Side-chain substitutions in a nanobody against 4-oxalocrotonate tautomerase

The target was bacterial 4-oxalocrotonate tautomerase: MPSSLIEVRREYTPEQEVALIDAVHASLVAAFKIPEDDRFIRLASYAPHRMVNGLQPGAADSYTRVTIDCFAGRSIEAKRNLYRELADRLAVLGIERDQLSILLRESEPENWGSGGVPASDVDLGFEIRV

The starting nanobody, numbered sequentially along its chain, was: EVQLVESGGGQVETGGSLRLSCQASGSIESFDFLAWFRQRPGKEREFVATIMTVKDIKTYGSSVKGRFTISRDNAKSTVYLQMNSLKPEDTAVYYCYASTYLGRSWGQGTQVTVSS

Backbone model:
């Protein structure tokens, strides 16, 4: 049940914002094999002075951070696929590869609360197989 | 599935121009993005130009902005890349790209070589 946050410092139109969200979701579907309706994505837009690129001083407007929280257990191969999918799909929105920063945060199911209970207490109806 | 076929590549001198065409086997109006990518020798594939079909928003890579122009002709199901003021650094295989929310198609590529 991945949960994603997209952080940008460029002003996008509402149509482009939907496309950013769609790109992240489509990347997760392709690489992590999640169900298409398993869709939890937020977008935050910063004024340029509030989001800086530590690798490239004088930050490019296209600098973008994608933070994805997920259950632990996916293979390095699935993670490599995810990073490639994100890079390709976000590039058509004008986000160069060297301006895309991805952080994957893995945690155990007991650290995820939904409906007032840990996810470790529920049968999710699928396995993490990638 | 829509097939994409690029044409118009070739050899040109520094400062010259080329126009690339990408013919789709079906309508291009249903795609969300129409784009060109390139792969320079020894480099990863990189973004060149895109049209977001909603409101026809065009975006260019920093290395080509001001020199390249992306366009489309929906009636001909064709995407174009006009490349002006070409430099040796523009030597690459150029790929046409089209995508929807979950689907995407890549062309086979066309070689562009810019001589000194």
């Amino acid at each position: 049940m991945p949960s994603s946050l997209i952080e940008v410092r460029r002003e996008y139109t509402p149509e482009q914002e939907v496309a950013l969200i769609d790109a992240v979701h489509a990347s997760l579907v392709a690489a992590f094999k999640i169900p298409e309706d398993d869709r939890f994505i937020r977008l935050a837009s910063y004024a340029p002075h509030r989001m800086v690129n530590g690798l490239q001083p004088g930050a490019a407007d296209s600098y973008t951070r994608v933070t994805i929280d997920c259950f632990a257990g996916r293979s390095i191969e699935a993670k490599r696929n995810l990073y490639r999918e994100l890079a390709d799909r976000l590039a058509v929105l004008g986000i160069e590869r060297d301006q895309l920063s991805i952080l994957l945060r893995e945690s155990e199911p007991e650290n995820w609360g939904s409906g007032g209970v840990p996810a470790s207490d529920v049968d999710l109806g699928f396995e993490i197989r990638v | 599935e829509v097939q994409l076929v690029e044409s118009g590549g070739g050899q040109v001198e520094t400062g010259g121009s080329l126009r690339l065409s990408c013919q789709a086997s079906g309508s291009i109006e249903s795609f969300d993005f129409l784009a060109w990518f390139r792969q320079r020798p020894g480099k990863e594939r990189e973004f060149v130009a895109t049209i977001m079909t909603v409101k026809d928003i065009k975006t260019y890579g920093s290395s080509v902005k001001g020199r390249f122009t992306i366009s489309r002709d929906n009636a001909k199901s064709t995407v174009y890349l006009q490349m002006n003021s070409l430099k040796p650094e523009d030597t690459a295989v150029y790929y046409c790209y089209a995508s929807t929310y979950l689907g995407r198609s890549w062309g086979q590529g066309t070689q562009v070589t810019v001589s000194s």

Every structure and outcome here reflects a computed view of the interface, not a laboratory measurement.

The first step changed the binder's Met52 to Arg and Arg104 to Asp. Met52, in CDR2, had rested against target Glu15 and Gln16, while Arg104, in CDR3, had formed salt bridges with target Glu85 and Asp88, close to the like charge of Arg89. So modified, the binder was predicted to bind far less readily, and the starting sequence remained the working design. The variant could not be placed reliably. Asp104 may have been repelled by the arginine's former acidic partners, though Arg52 could share the blame.

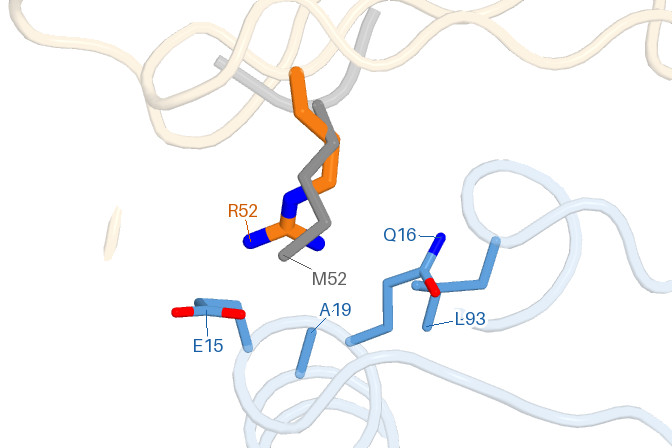
Met52 to Arg is overlaid on the earlier pose near target Glu15 and Gln16, with the old side chain gray, the new one orange and target residues blue. Dashes in these pictures mark polar contacts in a single prediction; the discussion ignores those that don't recur across predictions.

The next step changed Thr50 to Phe and Ile57 to Leu in CDR2. Thr50 had touched target Val92 and hydrogen-bonded to its backbone, and Ile57 had met Gln16. In this binder, the substitutions greatly reduced predicted binding and were dropped. No dependable complex emerged, possibly because a phenyl ring fitted poorly where the small threonine had sat.

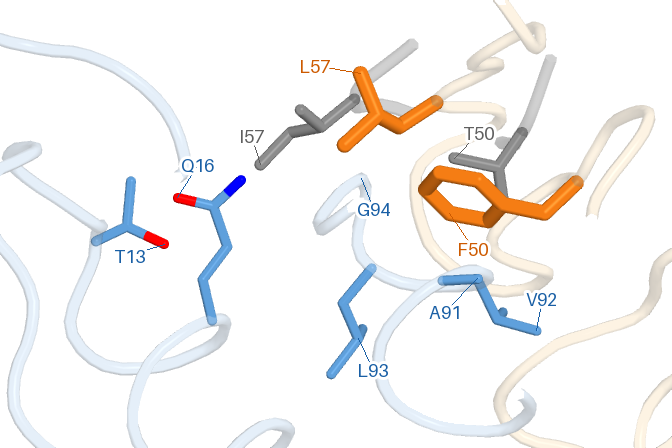
Thr50 to Phe and Ile57 to Leu are shown with target Gln16 and Val92.

Thr59 to Asp altered a CDR2 residue that had grazed target Gly94. Through this substitution the predicted affinity rose, and the variant became the working design. Asp59 lay at the fringe of target Arg10 and Gly94. Attraction to the arginine may have helped, although no salt bridge was seen.

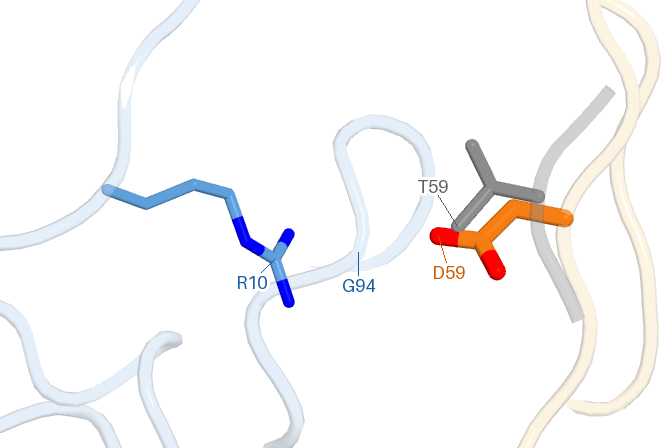
Thr59 to Asp is shown with target Arg10 and Gly94.

In CDR3, Tyr97 to Trp, Leu102 to Asn and Arg104 to Asn came together. Tyr97 had leaned on target Val92, Leu102 on Ala26 and Glu36, and Arg104 had paired with Glu85. Following these substitutions, the binder was predicted to bind more weakly, and they were discarded. Trp97 still met Val92, and Asn102 and Asn104 hydrogen-bonded to Glu36 and Glu85, respectively. These bonds perhaps failed to repay the loss of the salt bridge and of nonpolar contact with target Ala19, Ala26 and Ala91.

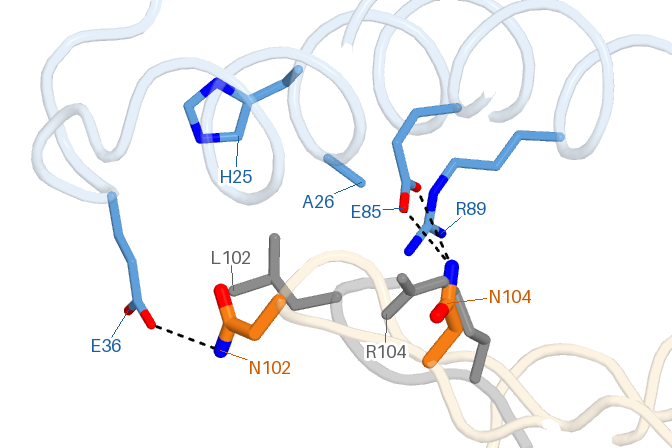
Leu102 to Asn and Arg104 to Asn are shown with target Ala26, Glu36 and Glu85.

Another CDR3 step combined Tyr97 to Ile, Thr100 to Gln and Tyr101 to Asn. Tyr97 had contacted target Val92, and Thr100 had brushed Arg89. Tyr101 had lain against Asp22, hydrogen-bonding to Arg39 and, through its own backbone, to Arg89. The binder was now expected to bind much less readily and was set aside. It had no trustworthy placement, plausibly because the smaller side chains could not cover the same surface as the rings.

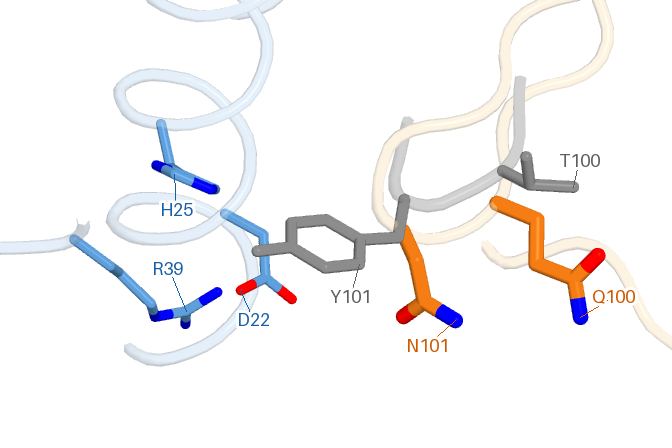
Tyr101 to Asn and Thr100 to Gln are shown with target Asp22, His25 and Arg39.

Ala35 to Asp, in CDR1, was joined by Thr50 to Asn and Tyr101 to Gly. Ala35 had just reached target Val92, Thr50 had sat against it, and Tyr101 had engaged Asp22, Arg39 and Arg89. The combination sharply reduced modelled binding and was not kept. No clear binding mode was found. A charge beside nonpolar Val92 and removal of the tyrosine ring were both likely costs.

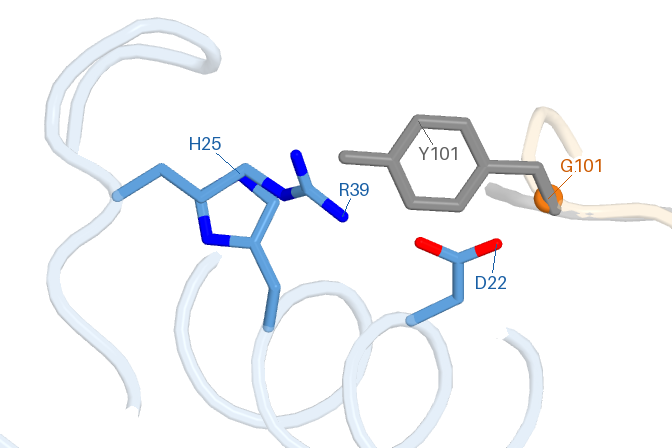
Tyr101 to Gly is overlaid on the earlier pose near target Asp22, His25 and Arg39.

Next came Ala35 to Val, Ile57 to Val and Leu102 to Ser. Ala35 and Ile57 had lightly touched target Val92 and Gln16, respectively, while Leu102 had lain against Ala26 and Glu36. With these changes the computed affinity fell steeply, and the working design stood. The variant's position was uncertain, but serine would presumably have given up the leucine's nonpolar contact.

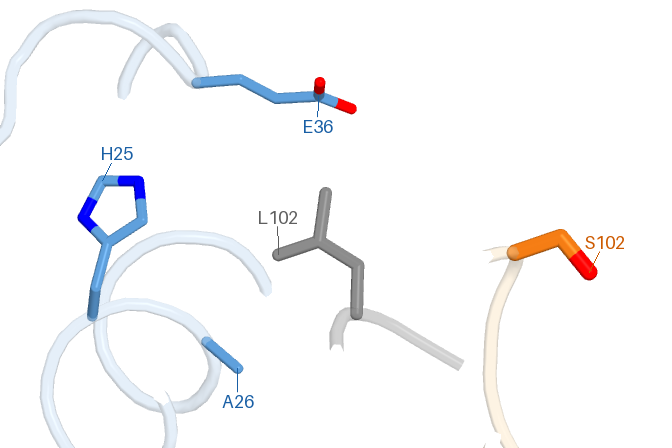
Leu102 to Ser is overlaid on the earlier pose near target His25, Ala26 and Glu36.

Thr50 to Tyr and Gly103 to Asp replaced a residue resting on target Val92 and a CDR3 residue skimming Arg89. After this step, the binder was predicted to bind more weakly, and neither was retained. Tyr50 reached target Leu93 and hydrogen-bonded to Gln16, while Asp103 found no steady partner. The salt bridge from binder Arg45 to target Asp88 vanished along with other framework contacts, suggesting that the larger ring had shifted the binder.

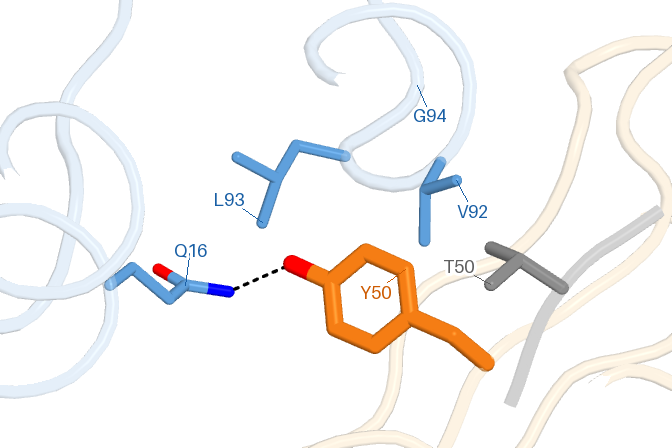
Thr50 to Tyr is shown with target Gln16, Val92 and Leu93.

The following step made Val54 to Ile, Tyr101 to Phe and Leu102 to Ile. Val54, in CDR2, had contacted target Glu15, Tyr101 had met Asp22 and Arg39, and Leu102 had met Ala26 and Glu36. The resulting binder was modelled as binding far less readily and was dropped. Phe101 stayed against Asp22 but lost the hydrogen bonds to Arg39 and Arg89. Ile102 kept only its backbone bond to Arg89, and Ile54 scarcely reached Glu15. Even a hydroxyl group or the branching of a side chain appeared to matter here.

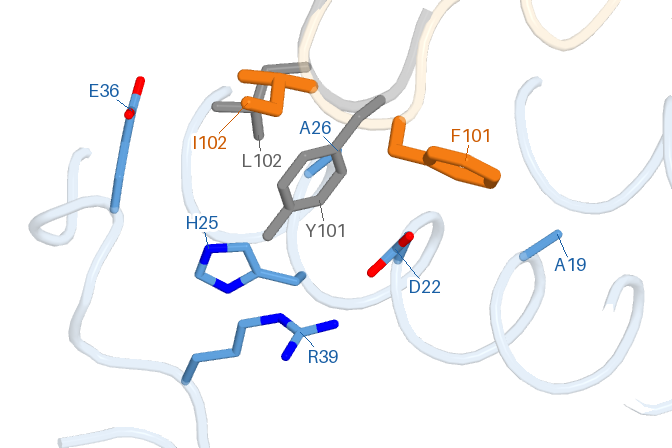
Tyr101 to Phe and Leu102 to Ile are shown with target Asp22, Ala26, Glu36 and Arg39.

Tyr97 to Leu, Thr100 to His and Leu102 to Ala were then combined. Tyr97 had adjoined target Val92, Thr100 had grazed Arg89, and Leu102 had covered Ala26 and Glu36. In this binder, the set greatly reduced predicted binding and was abandoned. No reliable arrangement emerged, and trimming positions 97 and 102 may have left gaps at the interface.

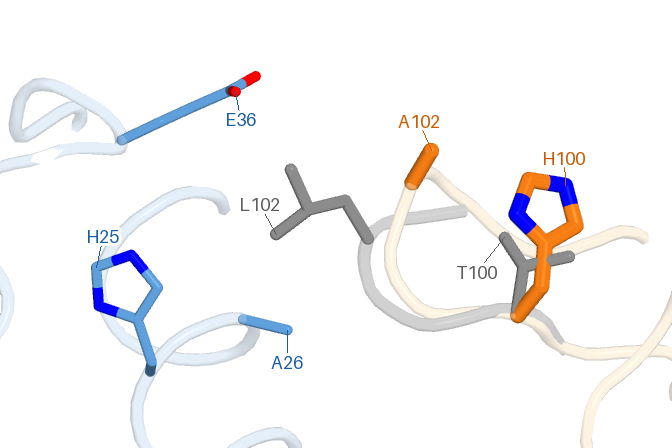
Leu102 to Ala and Thr100 to His are overlaid on the earlier pose near target Ala26 and Glu36.

Thr50 to Pro, Met52 to Phe and Tyr97 to Ile followed. Thr50 and Tyr97 had both touched target Val92, and Met52 had touched Glu15 and Gln16. Through these substitutions the expected affinity fell sharply, so they were left behind. The complex was poorly defined. Proline may have distorted its strand while the loss of Tyr97 loosened the fit around Val92.

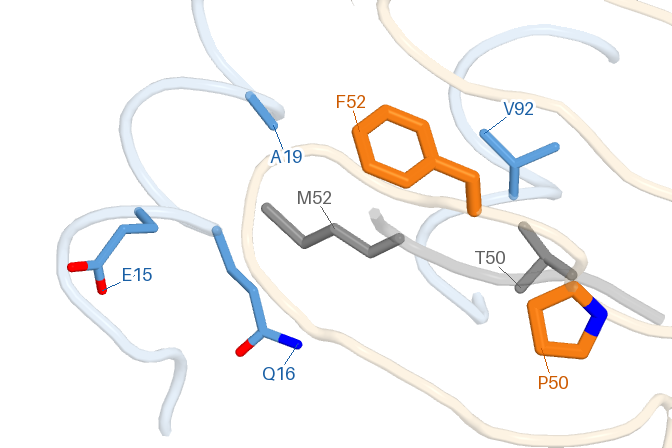
Met52 to Phe and Thr50 to Pro are overlaid on the earlier pose near target Glu15, Gln16 and Val92.

Phe33 to Leu was tried with Val54 to Arg and Ile57 to Val. Phe33, in CDR1, had lain on target Ala19, Val92 and Leu93, Val54 had met Glu15, and Ile57 had brushed Gln16. Following these changes, the binder was predicted to bind far more weakly, and none was kept. It could not be positioned with confidence; perhaps leucine covered the nonpolar patch less well than a ring.

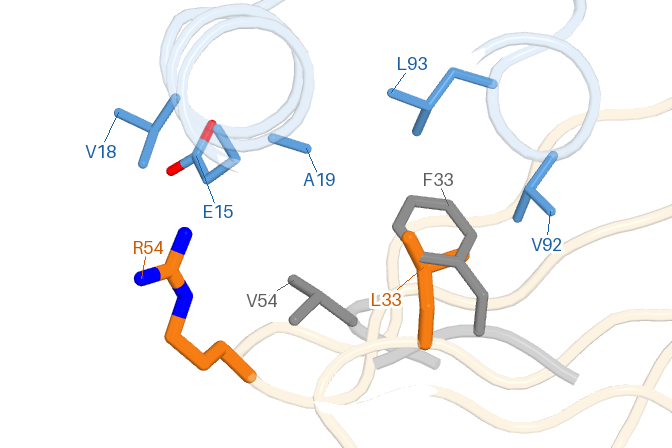
Phe33 to Leu and Val54 to Arg are shown with target Glu15, Ala19, Val92 and Leu93.

Phe33 to Tyr and Arg104 to Gln altered the ring on that same patch and the arginine paired with target Glu85. Thus changed, the binder was expected to bind far less readily, and the working design stayed. No credible placement was obtained, so contacts could not explain the result.

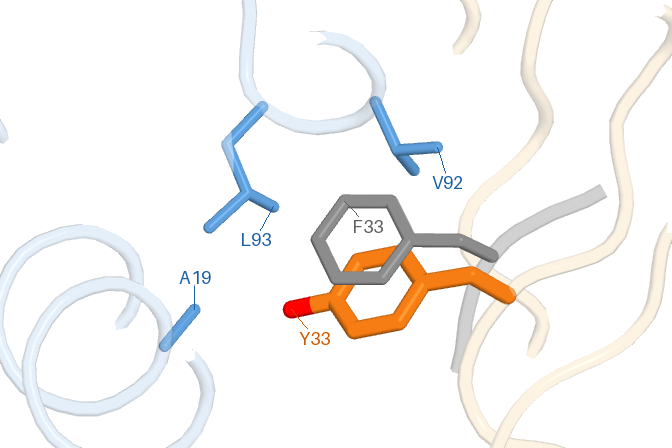
Phe33 to Tyr is shown with target Ala19, Val92 and Leu93.

Phe33 to Tyr was next combined with Gly103 to Ser and Arg104 to Ser. Phe33 had covered the nonpolar patch, Gly103 had skimmed target Arg89, and Arg104 had sat near Arg89 while pairing with Glu85. These substitutions boosted predicted binding, and all entered the working design. Tyr33 held Val92 and Leu93 but not Ala19, both serines lightly touched Arg89, and binder Met52 left Glu15 and Gln16. Because the previous variant also carried Tyr33, the difference between them lay at positions 103 and 104. Relief of repulsion from Arg89 may have helped, but glutamine had removed the charge too, so the serines perhaps also suited the loop's shape.

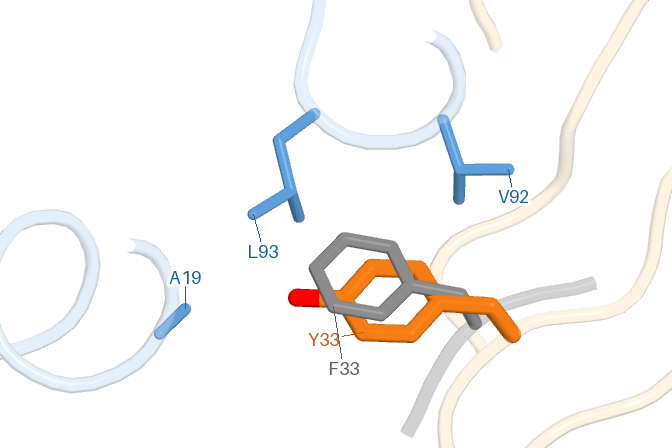
Phe33 to Tyr is shown beside target Ala19, Val92 and Leu93.

Thr53 to Val and Thr100 to Asp changed a CDR2 residue with no steady target contact and a CDR3 residue grazing target Arg89. With this pair the computed affinity rose, and both were carried forward. Val53 remained out of contact, Asp100 hydrogen-bonded through its backbone to Arg89, and binder Tyr101 lost its bond to Arg39. An acidic residue near Arg89 was a plausible benefit, though neither substitution was tested alone.

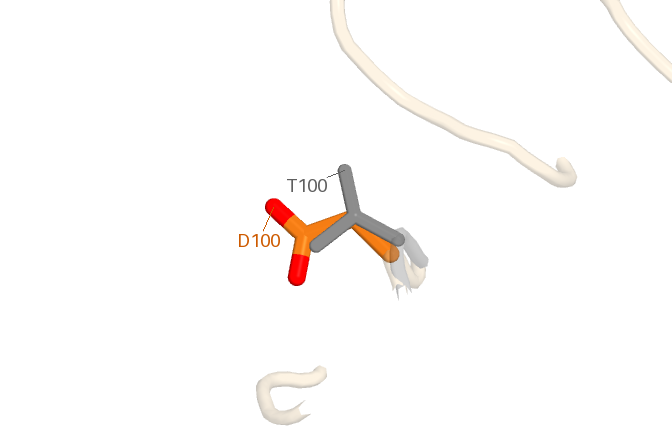
Thr100 to Asp is shown, with no target residue close enough to be drawn.

Tyr33 to Glu, Tyr97 to Phe and Ser104 to Leu came next. Both tyrosines had rested on target Val92, Tyr33 also on Leu93, and Ser104 had just reached Glu85 and Arg89. After these substitutions, the binder was predicted to bind much more weakly, and they were rejected. Its placement was unresolved, but a carboxylate on the nonpolar patch was a likely penalty.

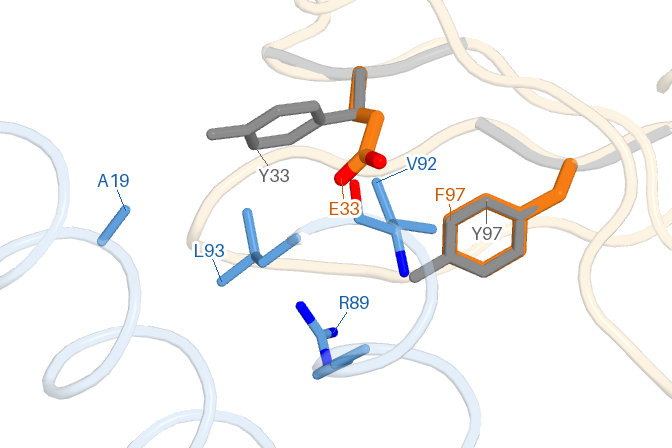
Tyr33 to Glu and Tyr97 to Phe are overlaid on the earlier pose near target Val92 and Leu93.

Met52 to Lys and Val54 to Pro affected CDR2 residues that by then had no steady target contact. The altered binder was modelled as binding far less readily and was not retained. Neither new residue engaged the target, so the contacts offered no explanation; a change in loop shape was one possibility.

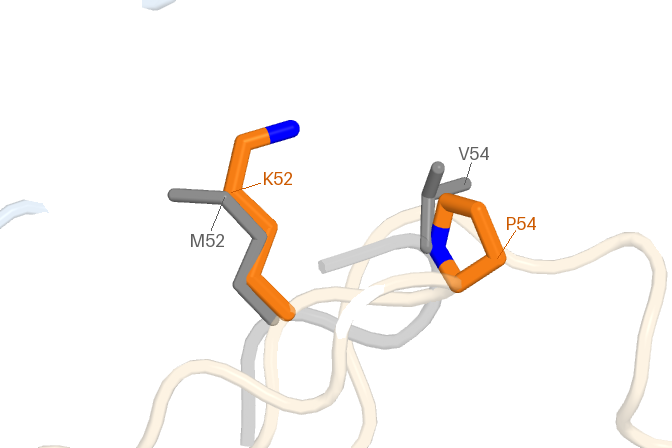
Met52 to Lys and Val54 to Pro are shown, with no target residue close enough to be drawn.

Tyr97 to Ser, Ser103 to Gly and Ser104 to Thr were made together. Tyr97 had pressed against target Val92, while both serines had brushed Arg89, and Ser104 also Glu85. In this binder, the changes greatly reduced predicted binding and were dropped. No firm binding mode emerged. Loss of the ring beside Val92 may have been compounded by a more flexible loop.

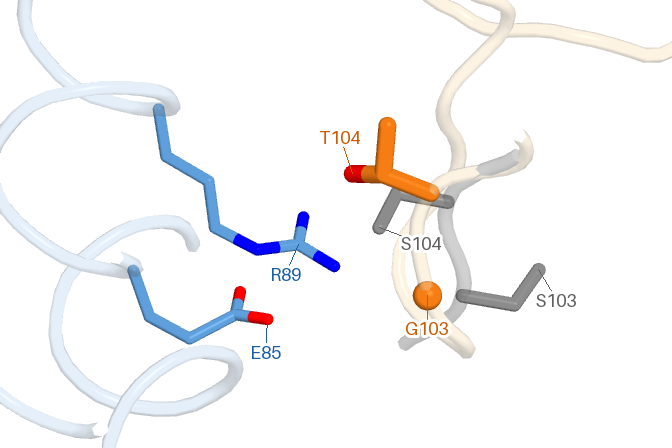
Ser103 to Gly and Ser104 to Thr are overlaid on the earlier pose near target Glu85 and Arg89.

The best design overall carried Phe33 to Tyr, Thr53 to Val, Thr59 to Asp, Thr100 to Asp, Gly103 to Ser and Arg104 to Ser. It was predicted to bind far better than the starting nanobody, with moderate confidence in its interface.

Its sequence was: EVQLVESGGGQVETGGSLRLSCQASGSIESFDYLAWFRQRPGKEREFVATIMVVKDIKDYGSSVKGRFTISRDNAKSTVYLQMNSLKPEDTAVYYCYASDYLSSSWGQGTQVTVSS

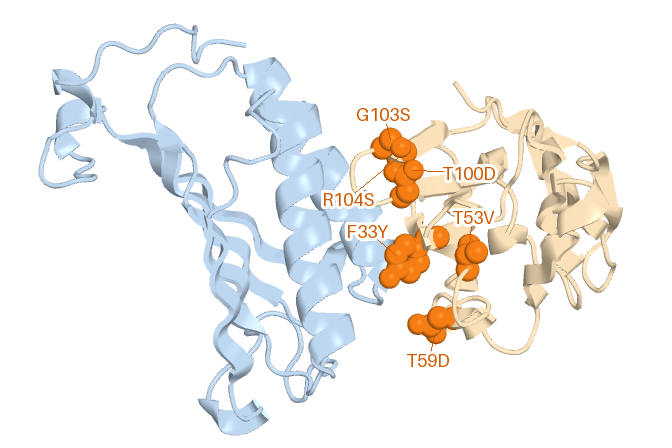
The whole final complex is shown with the target pale blue, the binder pale orange and side chains that differ from the start as orange spheres.

The predictions favored a binder that surrounded the target's nonpolar helical patch of Ala91, Val92 and Leu93 with aromatic side chains at positions 33, 37, 47 and 97 and a small threonine at 50. Binder Tyr101 and Leu102 covered a second area, at target Asp22, His25, Ala26 and Glu36. The framework added support, with Arg45 and Trp106 at target Asp88, Glu44 at Arg97 and Ser62 at Glu96.

Near the target's arginines, the predictions favored Asp at binder positions 59 and 100 and Ser at 103 and 104, although only Asp59 was tested alone. They disfavored variants that put charge beside Val92 or a ring at position 50, replaced Tyr97, Tyr101 or Leu102 even conservatively, or altered Met52 or Val54. Those substitutions always came in groups, so each caution remains an inference.